Student: How does a small protein grip a site that mixes greasy side chains with polar and charged ones? The target is fungal vacuolar protein-sorting-associated protein 25: MSHIYQFPAIHEFPPFYTQQPNVDTWKKQRQLWCDLILAYYKAKKLYSLDITEAIAGKSDLFVNPTIKRSLPRETLQSLIDELVKTGNAEWDGPSQQRAWIYWRKPEEWAALISQWAFNTGQSNSICTLYEIAHGDTSTTEEFYELDETVIKKALYVLVKQGKAKIFTGTSDSDLGVKFF
The starting binder has 74 residues: DEEEKQEIKNELFALFFEIAEDANSSEAELIEKLKTVVMERFDQSQVEKVIEILRKNGLKKISKELKKLVKKLA

In silico complex, binder last:
């Protein structure tokens, strides 16, 4: 039986979809939404959010047809801005149309990948992106089958820390990584 | 008046979101917790306004249950 994400009870409550006018109530509401976004994205293994698709109801997160409620675009953008402030999201360019959602931050993925490289004797060898995400030694790791763009972001964290070096091949999918 | 109704609505929804922070609560548990808190925080005349606010904001099940509770305790 596949794992089915179960929404918290608040997802079925109509006032949850209307930004509350009281500032303190909005802060609580906003936190509940941010937590829900991260939990939903983690459970579904999702990494990117397109604002237009989200408010159109491509998923059951921001549009709830049972109660005939949907989250307004501006409210959703405010939630993403809050996640950016906490390091749990990043806008993809200046237009506020698409965002990366980090239910685990790139720095945290970087630490897991670095530990895996140490534990499996990959120090001083060159690994491919494919070997990290899909290789035989990564099948039990949390980053197994992780989005390649998210893995790249994590690898650039390691490069900035002096723990890895990236070598580009003939295509983006041919990235080689040496761990130190 | 309208200001009083808005203040009751703001307090009601603040309590609601506070209770909802417990992600492990089922809808039934959330409803029961809200009923308890409403009866503790609001006097009888305010509870009548709470019942109407809940109904008007799409929370008809909770509104009906609270109305039944008030009648039962009368």
């Amino acid at each position: 039986m596949s794992h089915i994400y179960q929404f918290p009870a608040i997802h079925e409550f109509p006032p949850f979809y209307t930004q509350q006018p009281n500032v303190d109530t909005w802060k609580k509401q906003r936190q509940l939404w941010c937590d829900l976004i991260l939990a939903y994205y983690k459970a579904k293994k999702l990494y990117s959010l397109d604002i237009t698709e989200a408010i159109a109801g491509k998923s059951d997160l921001f549009v709830n047809p049972t109660i005939k409620r949907s989250l307004p675009r501006e409210t959703l953008q405010s939630l993403i801005d809050e996640l950016v402030k906490t390091g749990n999201a990043e806008w993809d360019g200046p237009s506020q149309q698409r965002a990366w959602i980090y239910w685990r931050k790139p720095e945290e993925w970087a630490a897991l990948i670095s530990q895996w490289a140490f534990n499996t004797g990959q120090s001083n060898s060159i690994c491919t992106l494919y070997e990290i995400a899909h290789g035989d030694t990564s099948t039990t790791e949390e980053f197994y089958e992780l989005d390649e763009t998210v893995i790249k972001k994590a690898l650039y964290v390691l490069v900035k820390q002096g723990k890895a070096k990236i070598f580009t091949g003939t295509s983006d999918s041919d990235l080689g990584v040496k761990f130190f | 008046d309208e200001e009083e109704k808005q203040e009751i609505k703001n307090e009601l929804f603040a309590l609601f979101f506070e209770i909802a922070e417990d992600a492990n609560s089922s809808e039934a548990e959330l409803i029961e917790k809200l009923k308890t808190v409403v009866m503790e925080r609001f006097d009888q005349s305010q509870v009548e306004k709470v019942i109407e606010i809940l109904r008007k904001n799409g929370l008809k099940k909770i509104s009906k249950e609270l109305k039944k509770l008030v009648k039962k305790l009368a």

Tutor: It must cover the greasy surface without stranding polar groups away from water. Initially, binder Phe13 and Phe17 in helix 1 and Leu59 in a loop meet a patch including target Ile10, Phe13, Pro14, Pro15 and Phe16. All structures and binding outcomes here are computed, not measured. Each mutant is compared with the baseline, the best design so far.

Student: Does F17W disrupt the binder's association with the target?

Tutor: Yes, the predicted disruption is severe. Binder Phe17 nestles among target Ile10, Phe16, Gln20, Thr25, Gln29 and Leu32. With tryptophan, no reliable complex emerges, perhaps because its double ring overfills that space.

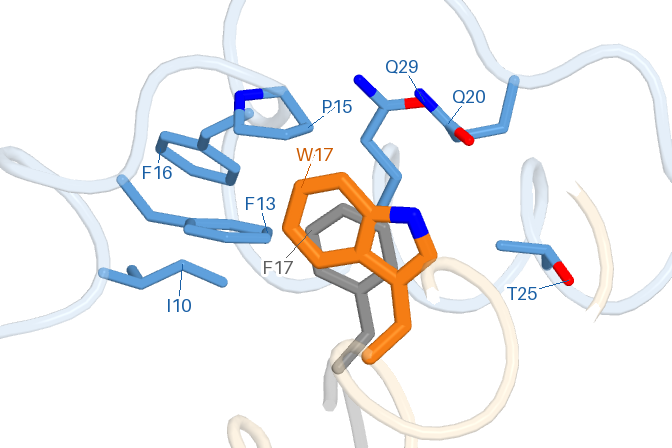
F17W near target Ile10, Phe16 and Gln29, with the old side chain gray, the new orange and target residues blue. Throughout, dashed lines are the polar contacts of just the one model drawn; only those that persist from model to model count as bonds in the text.

Student: Is it true that D43T would leave binding unaffected?

Tutor: Yes, predicted binding is essentially unaffected. Neither aspartate nor threonine makes lasting target contact from this binder loop.

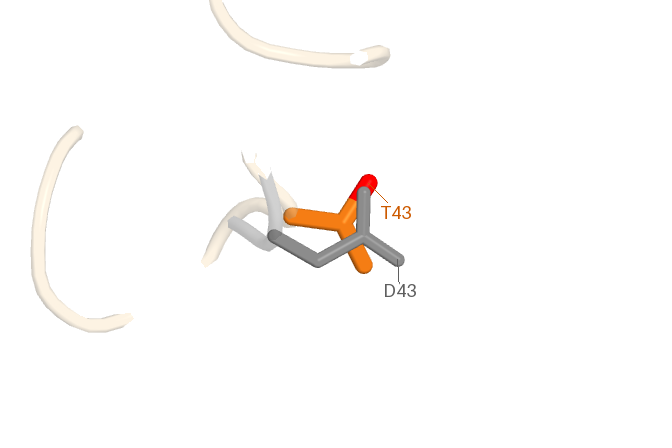
D43T, with no target residue close enough to draw.

Student: Does the F16V mutant outperform the baseline?

Tutor: No, they are predicted to perform alike. In helix 1, the smaller valine keeps target Phe13 but loses target Ile10. Binder Glu18's salt bridge and binder Ile62's contact also disappear. The ring seems dispensable, but the baseline stays.

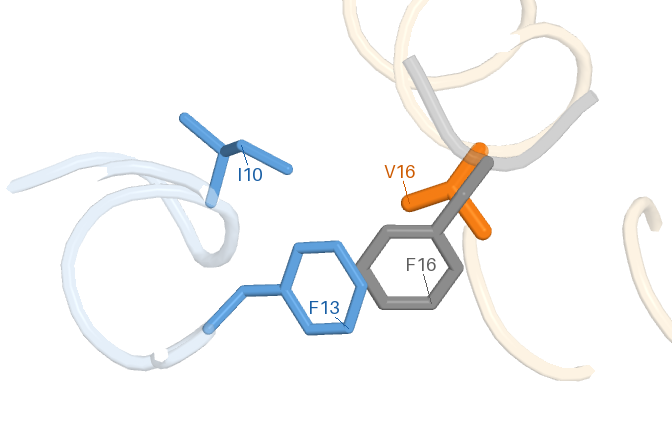
F16V beside target Ile10 and Phe13.

Student: Can you tell me whether L59F damages the interface?

Tutor: Yes, predicted binding suffers badly. Binder Leu59 rests against target Phe13, Pro14 and Pro15, whereas the mutant has no dependable placement. A rigid ring may not fit where branched leucine does.

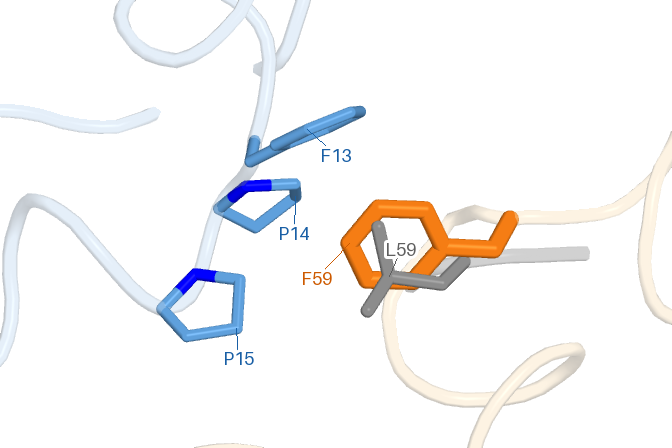
L59F beside target Phe13, Pro14 and Pro15.

Student: After D1G, does binding go down?

Tutor: No, it is predicted to stay level. The binder's first residue has no persistent target contact either way. Elsewhere, target Phe13 gains binder Phe17 as a neighbor and loses binder Ile62.

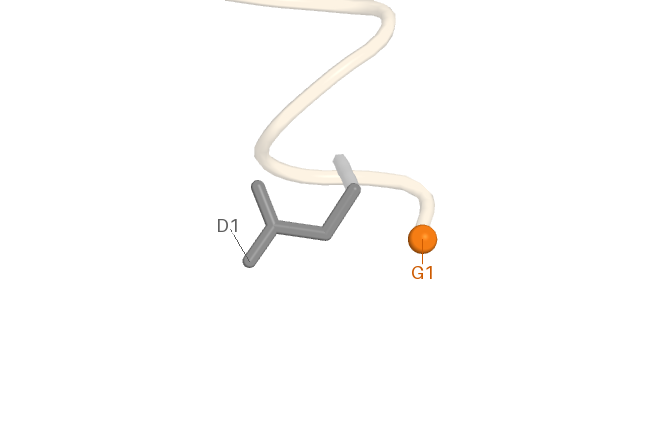
D1G, with no target residue near enough to show.

Student: Does N57D weaken or strengthen the association?

Tutor: Neither, in the predictions. Binder Asn57, in helix 3, grazes target Pro14 and Pro15. Aspartate also brushes target Arg69, but the opposite charges form no salt bridge.

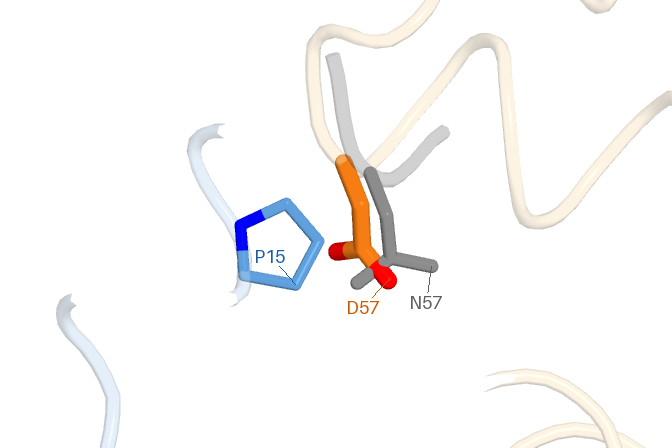
N57D beside target Pro15.

Student: Does N57Y disrupt the association?

Tutor: Yes, predicted association weakens. Tyrosine only skims target Pro14, while binder Glu18's salt bridge and Ile62's contact vanish and binder Phe17 reaches target Phe13. Its bulk may shift the binder, though the contacts don't settle why: F16V shares those losses harmlessly.

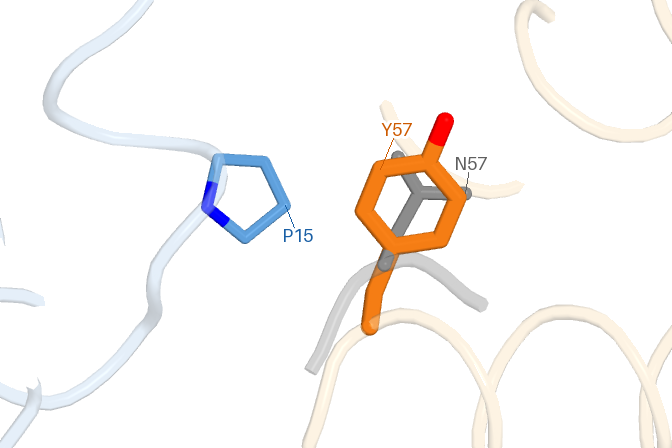
N57Y beside target Pro15.

Student: Would L59Y leave binding unaffected?

Tutor: No, predicted binding drops sharply. Leucine's fit against target Phe13 and the prolines gives way to an uncertain complex. Phenylalanine fares similarly, so I suspect the ring more than the hydroxyl.

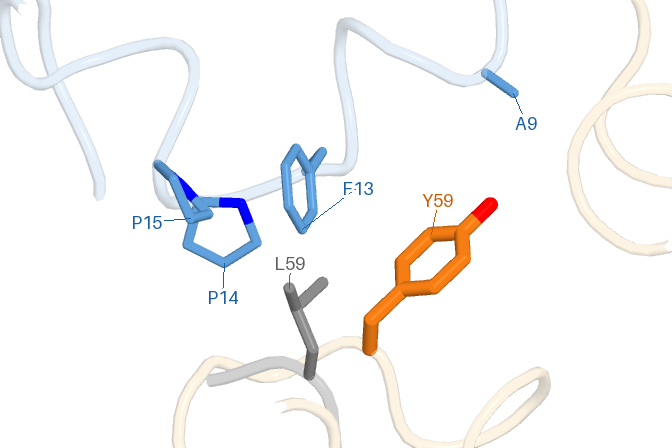
L59Y near target Ala9, Phe13, Pro14 and Pro15.

Student: Does the E18V mutant outperform the baseline?

Tutor: No, their computed binding is similar. Binder Glu18, in helix 1, forms a salt bridge with target Lys28. Valine leans against that lysine instead, so nonpolar contact may substitute for the charge pair.

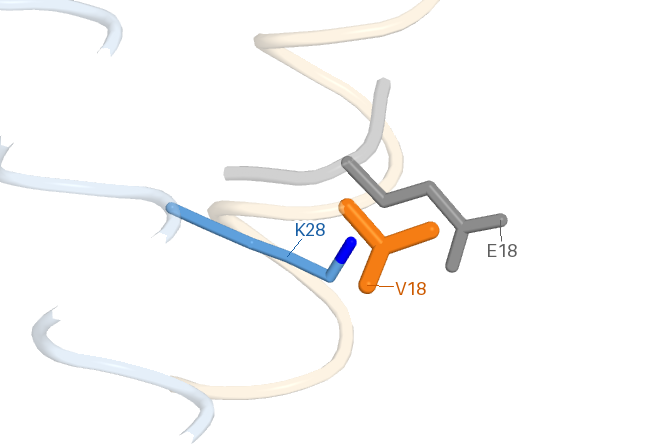
E18V beside target Lys28.

Student: Can you tell me whether E27F damages the interface?

Tutor: No, predicted binding benefits. Binder Glu27, in helix 2, lies against target Phe13; phenylalanine instead meets target Ala9 and Glu12. Binder Phe13 and Phe17 gain contact with target Phe13, while binder Ile62 loses it. Removing a negative charge beside greasy surface and another glutamate plausibly helps. This becomes the baseline.

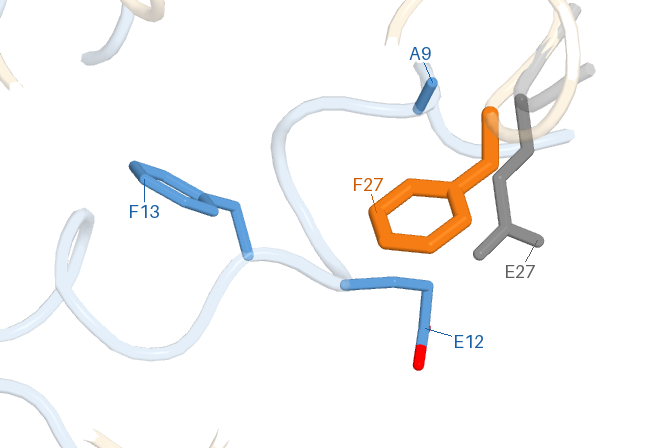
E27F near target Ala9, Glu12 and Phe13.

Student: After N10D, E18D and L73A together, does binding go down?

Tutor: No, it is predicted to go up. In helix 1, binder Asn10 only skirts target Pro21 and Thr25, whereas Asp10 settles against target Asn22. Binder Glu18 barely reaches target Lys28 in this baseline, but Asp18 lies against it and forms a salt bridge. Binder position 73, in helix 4, has no stable target contact either way. No single edit can take the credit, and all three carry forward.

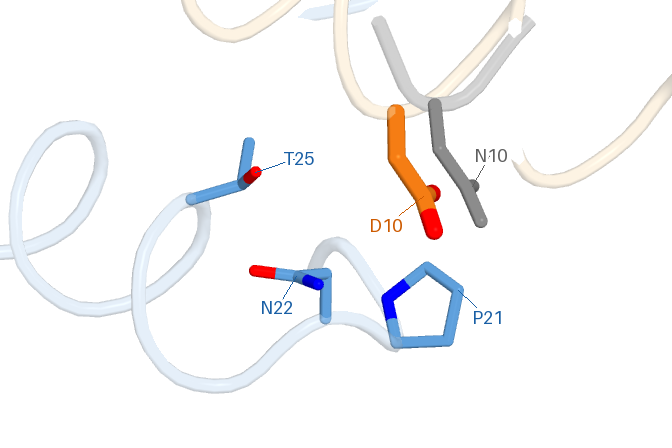
N10D near target Pro21, Asn22 and Thr25.

Student: Does combining F13L, F17S and A20I weaken or strengthen the association?

Tutor: It greatly weakens the modelled association, leaving no trustworthy arrangement. In the baseline, binder Phe13 meets target Phe13, Pro15 and Gln20, binder Phe17 fills its broad pocket, and binder Ala20 touches target Ile10. Losing both rings probably hollows out the interface, and isoleucine may add crowding, but these effects can't be separated.

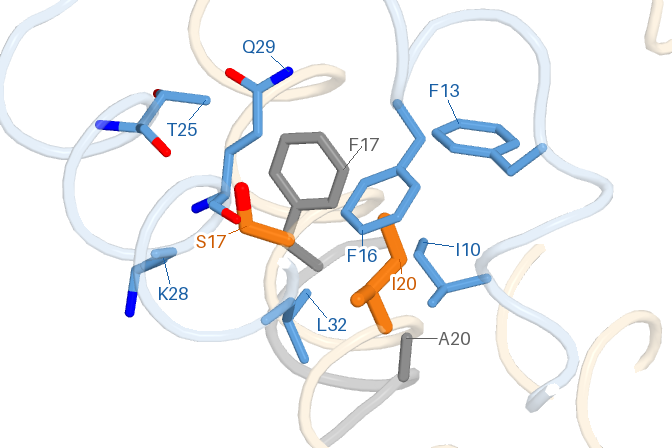
F17S and A20I laid onto the baseline's pose, near target Ile10, Phe16 and Leu32.

Student: Does N57E disrupt the association?

Tutor: No, predicted association is unaffected. Glutamate turns asparagine's glancing contacts into packing against target Pro15 and a backbone hydrogen bond with target Arg69. Burying part of a charged side chain may cancel the benefit. Asn57 stays.

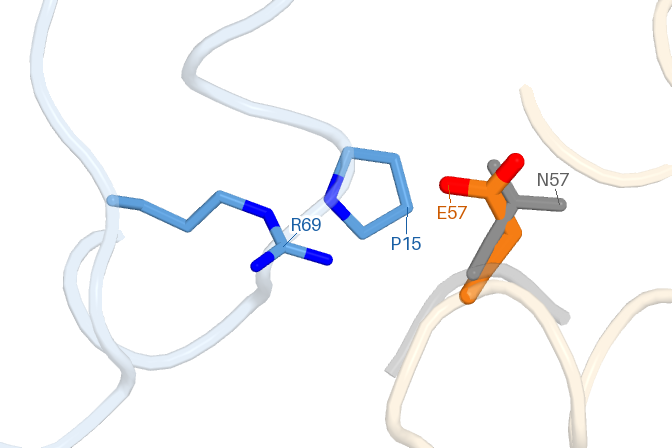
N57E near target Pro15 and Arg69.

Student: Is it true that F27P would leave binding unaffected?

Tutor: Yes, essentially, in the predictions. Binder Phe27 now touches target Ala9, Glu12 and Phe13; proline keeps only Ala9. Binder Leu30 and Ile31 replace binder Phe13 and Phe17 against target Phe13, and binder Asp10 gains a backbone hydrogen bond with target Thr25. Shedding glutamate may therefore matter more than gaining a ring. Phe27 stays.

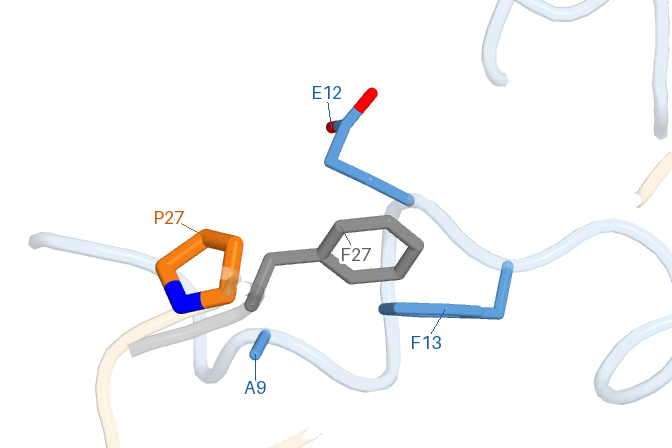
F27P near target Ala9, Glu12 and Phe13.

Student: Does the F16A mutant outperform the baseline?

Tutor: Yes, by a wide predicted margin. Alanine gives up target Ile10 but keeps target Phe13. Binder Ala14 and Phe17 now reach target Lys28, and binder Asp10 gains the backbone hydrogen bond with target Thr25. Less bulk may let helix 1 seat better. Valine, neutral on the starting design, may still be too large, or the other edits may matter. This becomes the baseline.

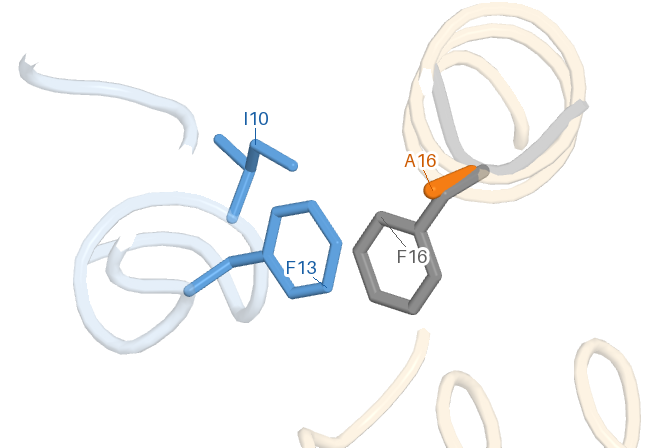
F16A beside target Ile10 and Phe13.

Student: Can you tell me whether A14G damages the interface?

Tutor: No, predicted binding holds. Binder Ala14, in helix 1, sits against target Thr25 and Lys28, which glycine hardly reaches. The methyl group seems to contribute little, but Ala14 stays.

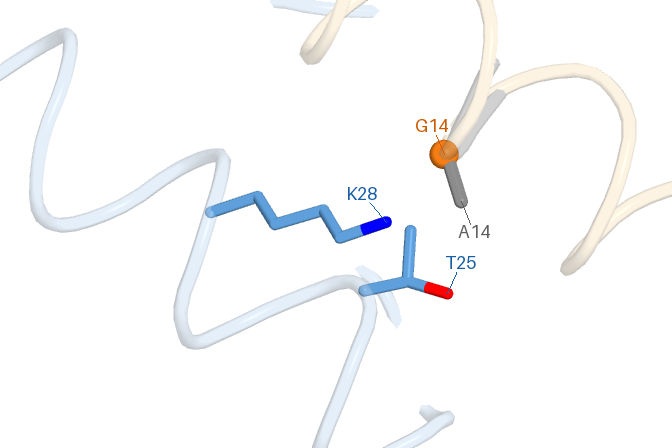
A14G near target Thr25 and Lys28.

Student: After F13Q, A16M and L59I together, does binding go down?

Tutor: Yes, predicted binding falls steeply. Binder Gln13 keeps target Pro15 but loses target Phe13 and Gln20. Binder Met16 still touches target Phe13, and binder Ile59 keeps that residue and Pro14 but loses Pro15. Binder Asp10 also lets go of target Asn22 and Thr25, and binder Ala14 of Thr25. Added polarity, renewed bulk or altered branching could each be responsible.

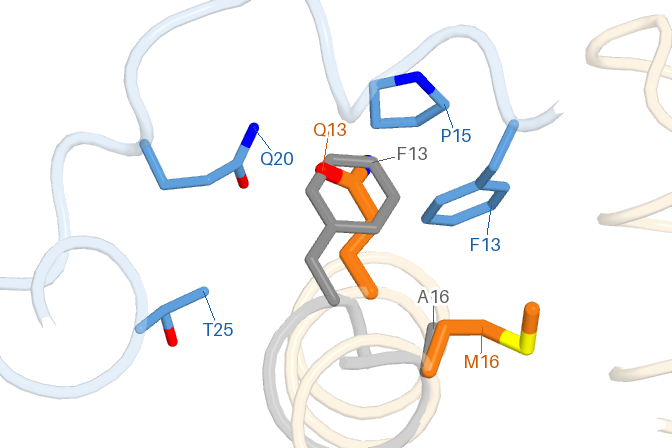
F13Q and A16M near target Phe13, Pro15, Gln20 and Thr25.

Student: Which design comes out best?

Tutor: The one carrying N10D, F16A, E18D, E27F and L73A has a confidently modelled interface and far better predicted binding than the start: DEEEKQEIKDELFALAFDIAEDANSSFAELIEKLKTVVMERFDQSQVEKVIEILRKNGLKKISKELKKLVKKAA

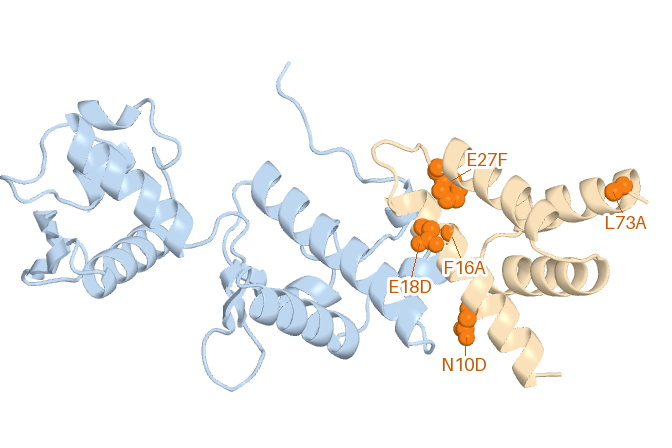
The final complex, with the target pale blue, the binder pale orange and changed side chains as orange spheres.

Student: So what does this target want from a binder?

Tutor: The predictions favor a closely fitted nonpolar core: binder Phe17 among target Ile10, Phe16 and Leu32, binder Phe13 against target Pro15 and Gln20, and binder Leu59 on target Phe13, Pro14 and Pro15. The evidence for binder Phe13 comes only from combined edits. They also favor alanine at binder position 16 and an uncharged residue at 27.

At the polar rim, binder Asp10 and Asp18 suit target Asn22 and Lys28, though their individual value is unresolved, and valine can stand in for glutamate at 18. Binder positions 1, 14 and 43 tolerate the edits tried, and 57 accepts an acid. The predictions argue against tryptophan at 17, aromatic rings at 59, tyrosine at 57, and stripping the rings from 13 and 17.